The target was a HEPN domain-containing protein from Alphaproteobacteria.

Target sequence: MTPQAEASLVRARRDIDEARLIASLGLHGQAARSAYYAAFHAAEALIVERTGRIAKTHRGVHATFSRVTMDGDPGDRELWRTLPDAYRYKELADYSIDPDAIVRDTAAATLIDDATRFVARVAEMLAPPPSEA

Starting binder sequence: MSESDRERKKVVIALEEAAKKGTFSSSLLRILLERMEEMIKEFSDNDSLLKRIKALMKYFKKKQRRNQ

In silico complex, binder last:
């Protein structure tokens, strides 16, 4: 794993921890935003590892992530929906006067759980294969 | 203790546990500090929790300055 991919994955894990704390404060819109960025930075980690490049936009990250995962394990396809689904909540949070009144607690909790699985799966894909002595 | 006070105490405990952890993003520190300012107004009748919140705000303001 390259240093750039590792840095993005570290950031993704921090975003998960922050999202859970923010949700525990009742700030569900802001928690959803953090959960999106967790998935976003995990997607960046996979993209930079597979392509050597960093996309400059949210659309670029989404399109490139879809492309680099297209021929992967079909069992992952539903999990990969986390990224565009979470983006919708991030957009709601960014364009609302009160994002925590718009995003429900159950939606934030689901998104955080999905982002956690998303990050863990990318980390698994980027980890070296296990070896036995 | 009322149900509301029990939930407020849980939030304060969660913040105290978070303060024991490592680094915090600048956006998180802003969010926490803003929420704690609101909590001071909400917890006006509970001097014990107010004292704890004020100590937390001092700690996280120091962290915010170091991140800058």
């Amino acid at each position: 794993m390259t240093p750039q991919a590792e840095a993005s994955l570290v950031r993704a894990r921090r975003d998960i921890d922050e999202a859970r704390l923010i949700a525990s404060l009742g700030l569900h819109g802001q928690a959803a935003r953090s959960a999106y960025y967790a998935a976003f930075h995990a997607a960046e980690a996979l993209i930079v590892e597979r392509t050597g490049r960093i996309a400059k936009t949210h659309r670029g990250v989404h399109a490139t992530f879809s492309r680099v995962t297209m021929d992967g394990d079909p069992g992952d396809r539903e999990l990969w929906r986390t990224l565009p689904d979470a983006y919708r909540y991030k957009e709601l949070a960014d364009y609302s006067i009160d994002p925590d009144a718009i995003v429900r607690d159950t939606a934030a909790a689901t998104l955080i759980d999905d982002a956690t699985r998303f990050v863990a799966r990318v980390a698994e894909m980027l980890a070296p294969p296990p070896s036995e002595a | 203790m009322s149900e509301s006070d029990r939930e407020r105490k849980k939030v304060v405990i969660a913040l105290e546990e978070a303060a024991k952890k490592g680094t915090f993003s600048s956006s998180l520190l802003r969010i926490l500090l803003e929420r704690m300012e609101e909590m001071i107004k909400e917890f006006s009748d509970n001097d014990s929790l107010l004292k704890r919140i004020k100590a937390l705000m001092k700690y996280f303001k120091k962290k915010q300055r170091r991140n800058q």

All structures and binding outcomes here are predictions from modelled target–binder complexes, not measurements.

The first variant, p.Leu32Pro, replaced a leucine in the binder's second helix that rested against target Leu21. Predicted affinity decreased sharply, and the starting design remained the baseline. The variant could not be placed reliably on the target. Proline lacks the backbone NH that a helix needs, so it probably distorted the helix as well as removing a hydrophobic contact.

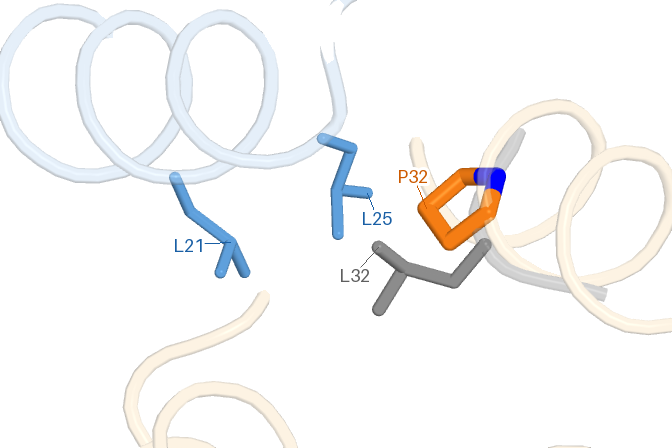
Binder p.Leu32Pro is overlaid on the baseline pose near target Leu21 and Leu25, with the old side chain gray, the new one orange and target residues blue. Throughout, dashed lines are the polar contacts of just the one model drawn; only those that persist from model to model count as bonds in the text.

The substitution p.Ser25His changed a binder loop serine that hydrogen-bonded to target Glu18 through its backbone and its hydroxyl. The modelled interaction got weaker, so serine stayed. No dependable binding geometry emerged, but the larger ring may have been unable to reproduce the serine's close approach to the glutamate.

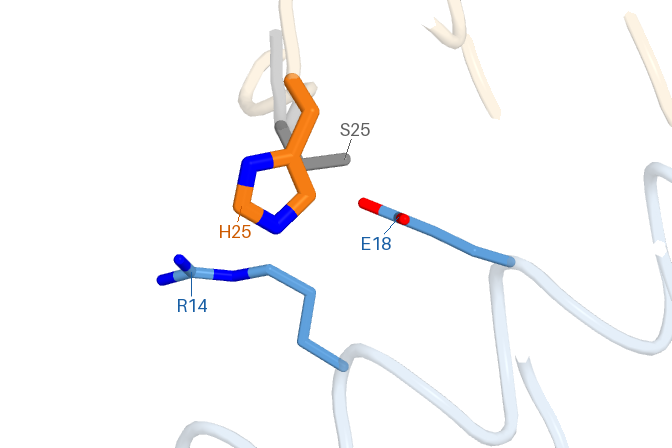
Binder p.Ser25His is shown with target Arg14 and Glu18.

In the same loop, p.Phe24Lys replaced a phenylalanine that only grazed target Glu18. Predicted affinity was essentially unchanged, and the substitution was not kept. Lysine made equally marginal contact, suggesting that a positive charge near the glutamate was of little use without the geometry for a salt bridge.

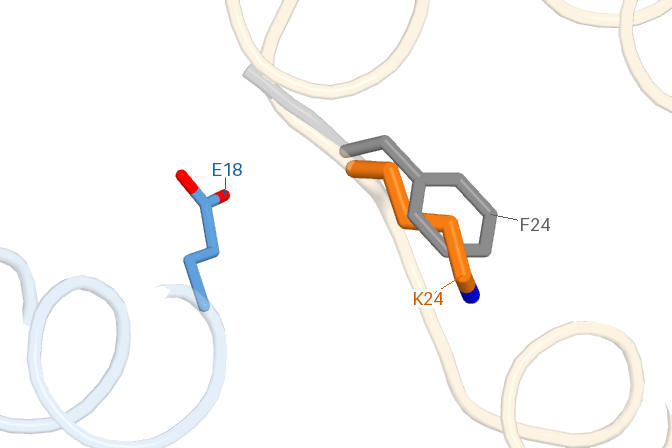
Binder p.Phe24Lys is shown beside target Glu18.

In the binder's first helix, p.Leu15Arg exchanged a leucine that lay against target Leu25. This was predicted to impair binding severely, and the baseline stood. The arginine variant had no well-defined bound position. A long, charged side chain was probably a poor partner for the nonpolar surface that leucine had covered.

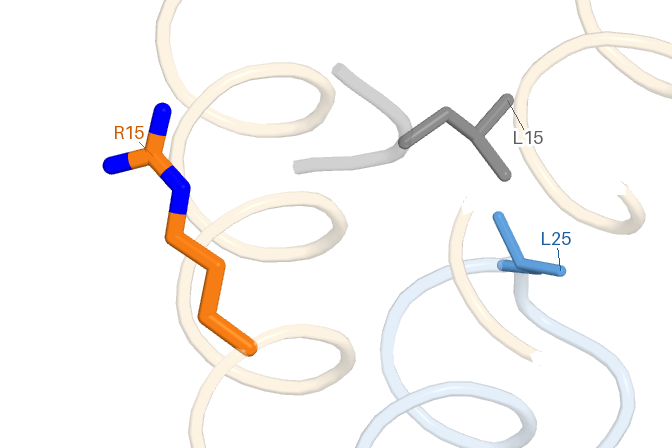
Binder p.Leu15Arg is overlaid on the baseline pose beside target Leu25.

The variant p.Arg35Ile altered the second helix, where arginine hydrogen-bonded to the backbone of target Leu25 and lay along target Leu25 and Leu27. The modelled interaction got much weaker, and arginine was retained. The new contacts could not be established with confidence. Isoleucine offers hydrocarbon surface, but it plausibly fell short because it has neither the reach nor the side-chain hydrogen-bond donors of arginine.

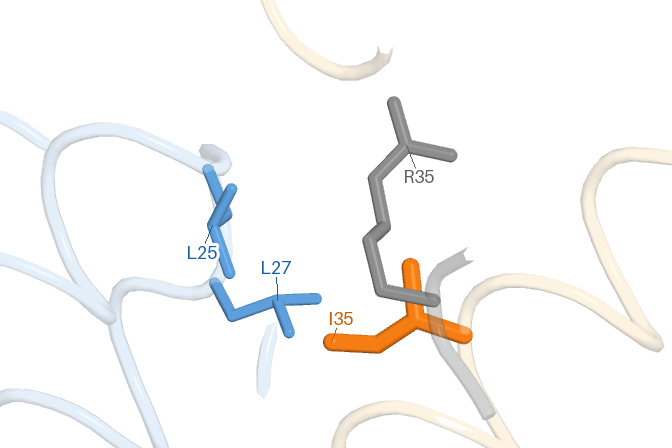
Binder p.Arg35Ile is shown with target Leu25 and Leu27.

One helical turn away, p.Ile31Ser replaced an isoleucine that contacted target Ile22 and Gln30. Predicted affinity decreased, leaving the baseline as it was. The bound arrangement was uncertain, though a small, polar serine would be expected to leave much of the isoleucine's space unfilled.

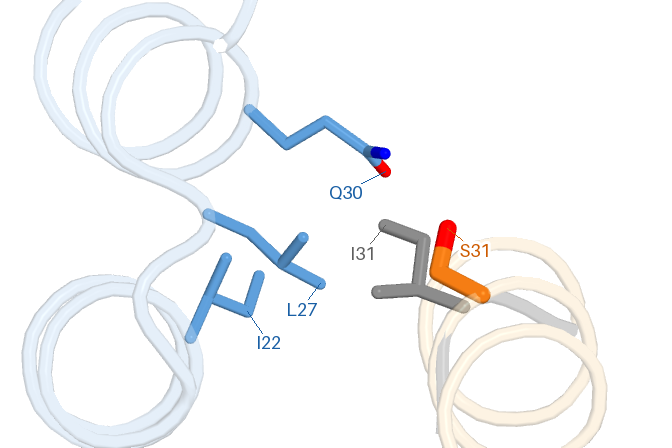
Binder p.Ile31Ser is overlaid on the baseline pose near target Ile22, Leu27 and Gln30.

With p.Val11His, the change fell on a first-helix valine that lightly brushed target Ser24 and Leu25. The substitution was predicted to improve binding, and this variant became the baseline. Histidine settled against target Leu25, probably because its ring reached further than valine could. Meanwhile, binder Arg35 lost both its hydrogen bond to the backbone of target Leu25 and its packing against that residue, a cost that the new contact apparently outweighed.

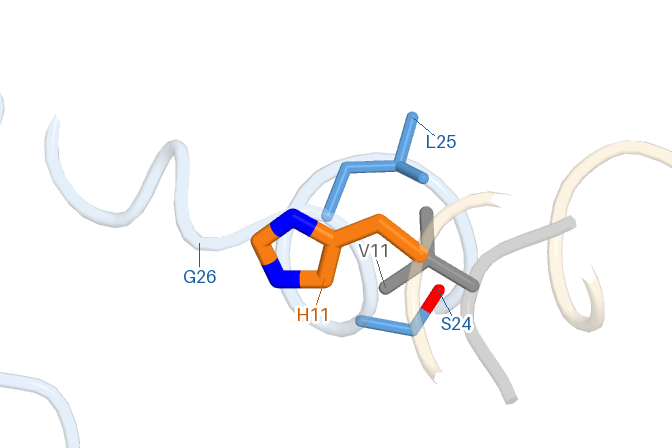
Binder p.Val11His is shown with target Ser24, Leu25 and Gly26.

On the His11 baseline, p.Asp47Pro changed a binder loop residue that had no persistent contact with the target. The modelled interaction stayed about as strong, and aspartate was kept. Proline did not engage the target either. A loop outside the interface presumably accommodated its rigid ring more easily than the helix at binder position 32 had.

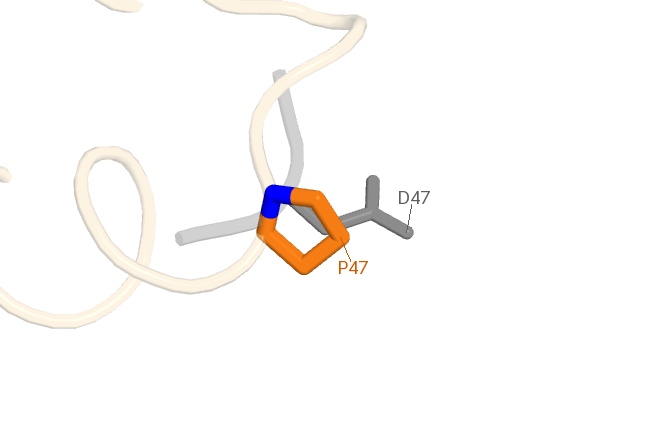
Binder p.Asp47Pro is shown with no target residue close enough to draw.

The substitution p.Ser27Asn involved a second-helix serine that did not consistently touch the target. It had no appreciable effect on predicted affinity and was not carried forward. Asparagine also found no lasting partner, so the exchange of one small polar side chain for another probably left the interface undisturbed.

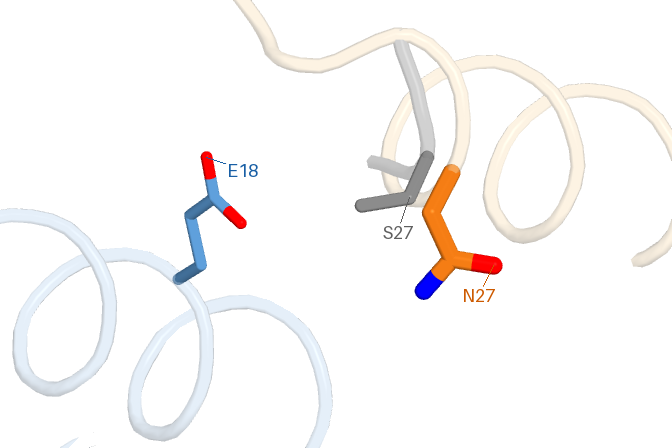
Binder p.Ser27Asn is shown with target Glu18.

In the first helix, p.Ala14Gly removed a methyl group that skimmed target Leu21, Ser24 and Leu25. A large decrease in predicted affinity followed, and alanine stayed. Glycine kept only a faint contact with target Leu21, although binder His11 gained a hydrogen bond to the backbone of target Ser24. The small loss of contact hardly explained so large an effect; glycine's flexibility may also have destabilized the helix.

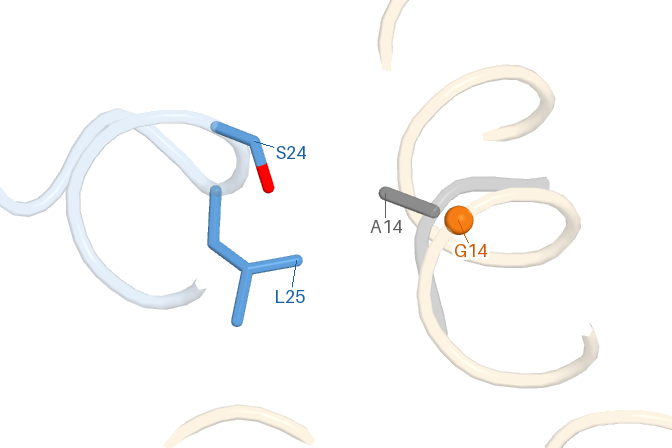
Binder p.Ala14Gly is shown with target Ser24 and Leu25.

The variant p.Arg35Lys replaced the second-helix arginine, which in this baseline rested only on target Leu27. The modelled interaction got stronger, and Lys35 joined His11 in the baseline. Lysine kept the contact with target Leu27, packed against target Leu25 and restored the hydrogen bond to that residue's backbone. Its compact amino group may have fitted there more readily than arginine's broad guanidinium once binder His11 was present.

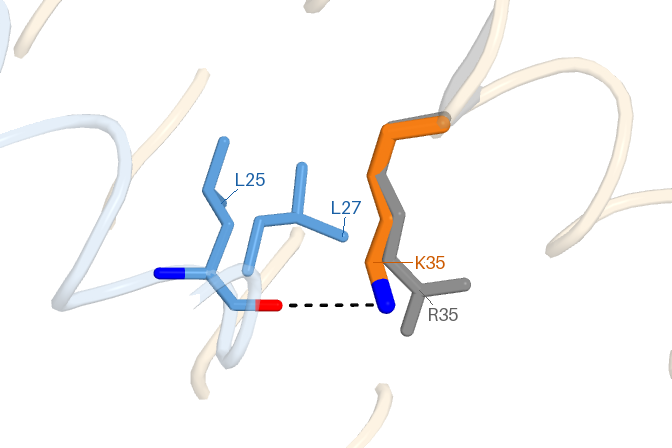
Binder p.Arg35Lys is shown with target Leu25 and Leu27.

Against this baseline, p.Ser27Asn was tried again, with the second-helix serine still lacking a stable target contact. Predicted affinity remained about level, so serine was retained. Asparagine again stayed out of the interface, which suggested that the change at binder position 35 had created no new role for it.

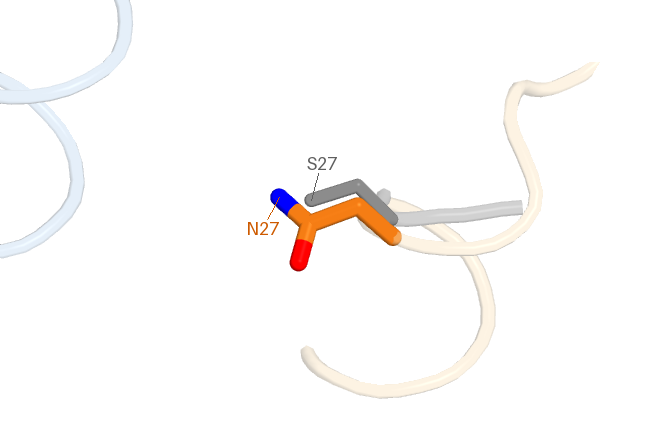
Binder p.Ser27Asn is shown with no target residue near enough to include.

The substitution p.Ser25Tyr revisited the binder loop serine whose backbone and side chain hydrogen-bonded to target Glu18. It was predicted to impair binding and was dropped. Tyrosine lay against target Arg14 and Glu18, but the hydrogen bonding was gone. Together with the histidine result, this suggested that a bulky ring could not stand in for a short hydroxyl side chain, even when it carried a polar group of its own.

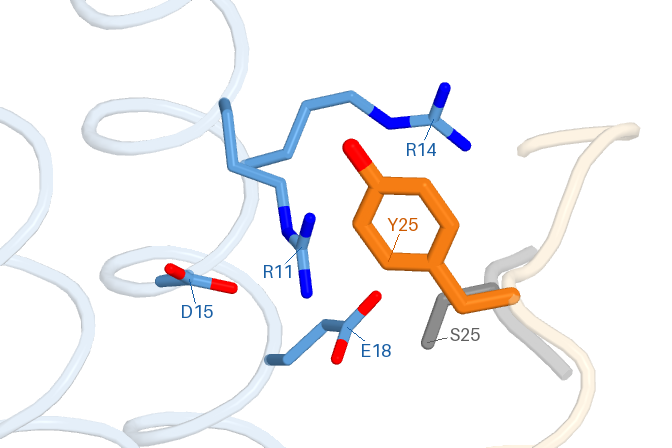
Binder p.Ser25Tyr is shown with target Arg11, Arg14, Asp15 and Glu18.

With p.Ala14Ile, the residue replaced was the first-helix alanine in glancing contact with target Leu21, Ser24 and Leu25. Predicted affinity increased, and Ile14 was carried forward with His11 and Lys35. Isoleucine made fuller contact with target Ser24 and Leu25. The progression from glycine through alanine to isoleucine suggested that there was room here for added nonpolar bulk to fill.

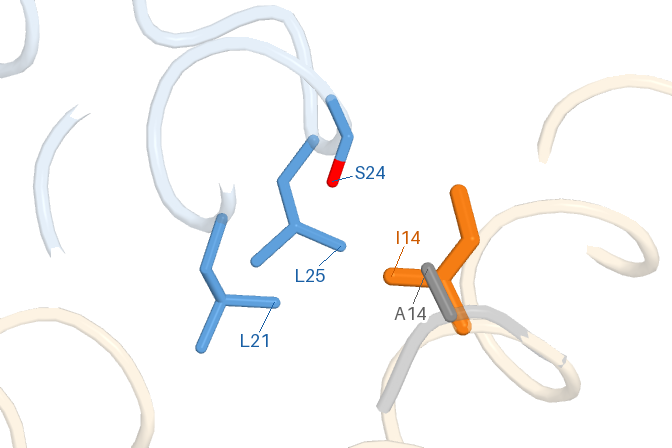
Binder p.Ala14Ile is shown with target Leu21, Ser24 and Leu25.

In the second helix, p.Lys35Ile exchanged the lysine that now hydrogen-bonded to the backbone of target Leu25 and leaned on target Leu27. The modelled interaction became far weaker, so lysine stayed. Isoleucine contacted target Leu25 and Leu27 but made no hydrogen bond. As with p.Arg35Ile, hydrophobic contact alone seemed insufficient at a position suited to a long, flexible side chain with a positively charged tip.

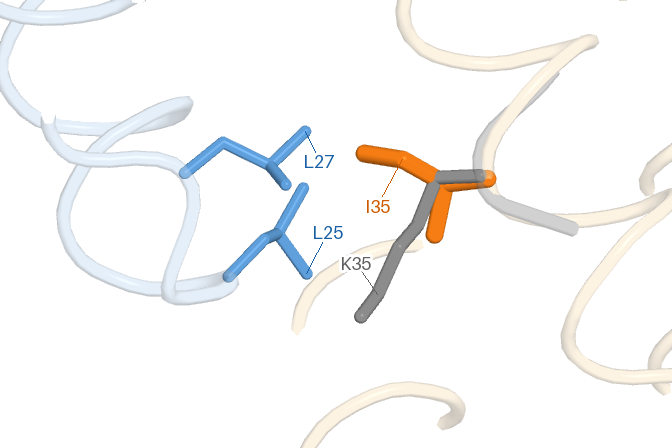
Binder p.Lys35Ile is shown with target Leu25 and Leu27.

Further along that helix, p.Glu38Ser replaced a glutamate with no sustained target contact. The change was predicted to be roughly neutral for binding, and the baseline was kept. Serine likewise stayed clear of the target, so neither the length nor the charge of this side chain appeared to matter much.

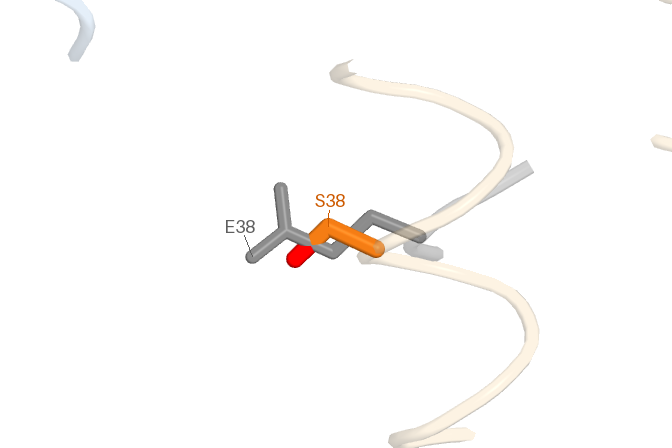
Binder p.Glu38Ser is shown with no target residue within drawing range.

The variant p.Leu15Trp changed the first-helix leucine seated against target Leu25. Predicted affinity decreased steeply, and leucine was retained. No trustworthy bound arrangement was obtained. Tryptophan is hydrophobic but may have been too large for the space; taken with the arginine result, this pointed to a need for leucine's size and shape as well as its nonpolar character.

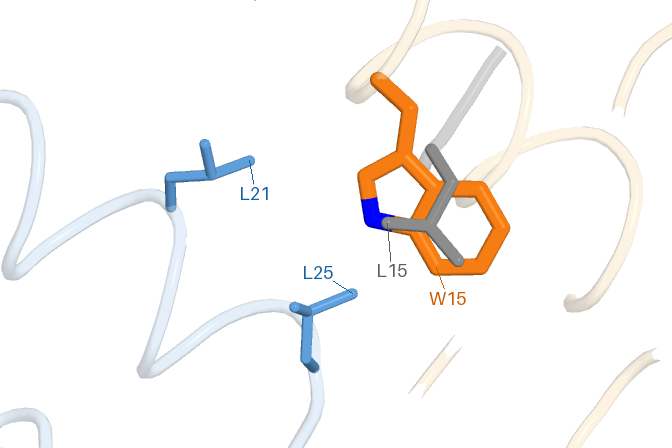
Binder p.Leu15Trp is shown with target Leu21 and Leu25.

The substitution p.Ile31Gly removed the second-helix side chain that packed against target Ile22 and Gln30. It was predicted to impair binding greatly and was not adopted. Glycine only brushed target Leu27 and Gln30, and neighbouring binder Leu32 lost its contact with target Leu21. As with serine, lost bulk was a likely cause, perhaps compounded here by a more flexible helix.

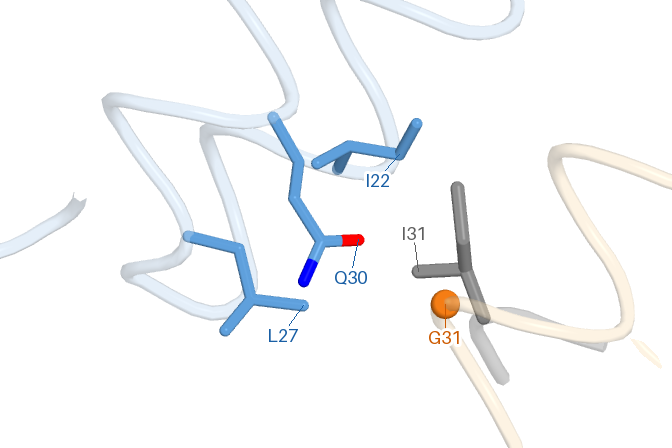
Binder p.Ile31Gly is shown with target Ile22, Leu27 and Gln30.

The best design overall carried p.Val11His + p.Ala14Ile + p.Arg35Lys. Its predicted affinity was far higher than that of the starting binder, and its interface was modelled with confidence.

Final binder sequence: MSESDRERKKHVIILEEAAKKGTFSSSLLRILLEKMEEMIKEFSDNDSLLKRIKALMKYFKKKQRRNQ

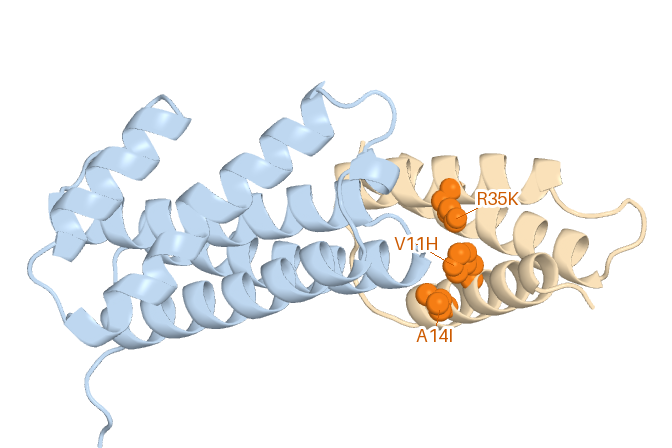
The whole final complex is shown with the target pale blue, the binder pale orange and the side chains that differ from the start as orange spheres.

Taken together, the predictions favored a binder that covered the hydrophobic patch of target Leu21, Ile22, Leu25 and Leu27 with closely fitting side chains. From the binder's first helix, His11, Ile14 and Leu15 converged on target Leu25. Binder positions 11 and 14 benefited from larger side chains than they began with, whereas position 15 did best with its medium-sized aliphatic leucine. In the second helix, binder Ile31 supplied nonpolar bulk against target Ile22 and Gln30, and binder Leu32 met target Leu21. Binder Ala18 also rested on target Leu21, and binder Leu28 spanned target Glu18, Leu21 and Ile22, but neither was varied, so their preferences remained unknown.

The predictions also favored polar anchors flanking that patch: a small serine at binder position 25 to hydrogen-bond with target Glu18, and a long, positively charged donor at binder position 35 to reach the backbone of target Leu25, with lysine preferred once binder His11 was in place. The substitutions tried at binder positions 24, 27, 38 and 47 made little difference. The binder changes to avoid, by these predictions, were glycine or proline at helical contact positions, arginine or tryptophan at 15, bulky rings at 25, small side chains at 31 and a purely hydrophobic residue at 35.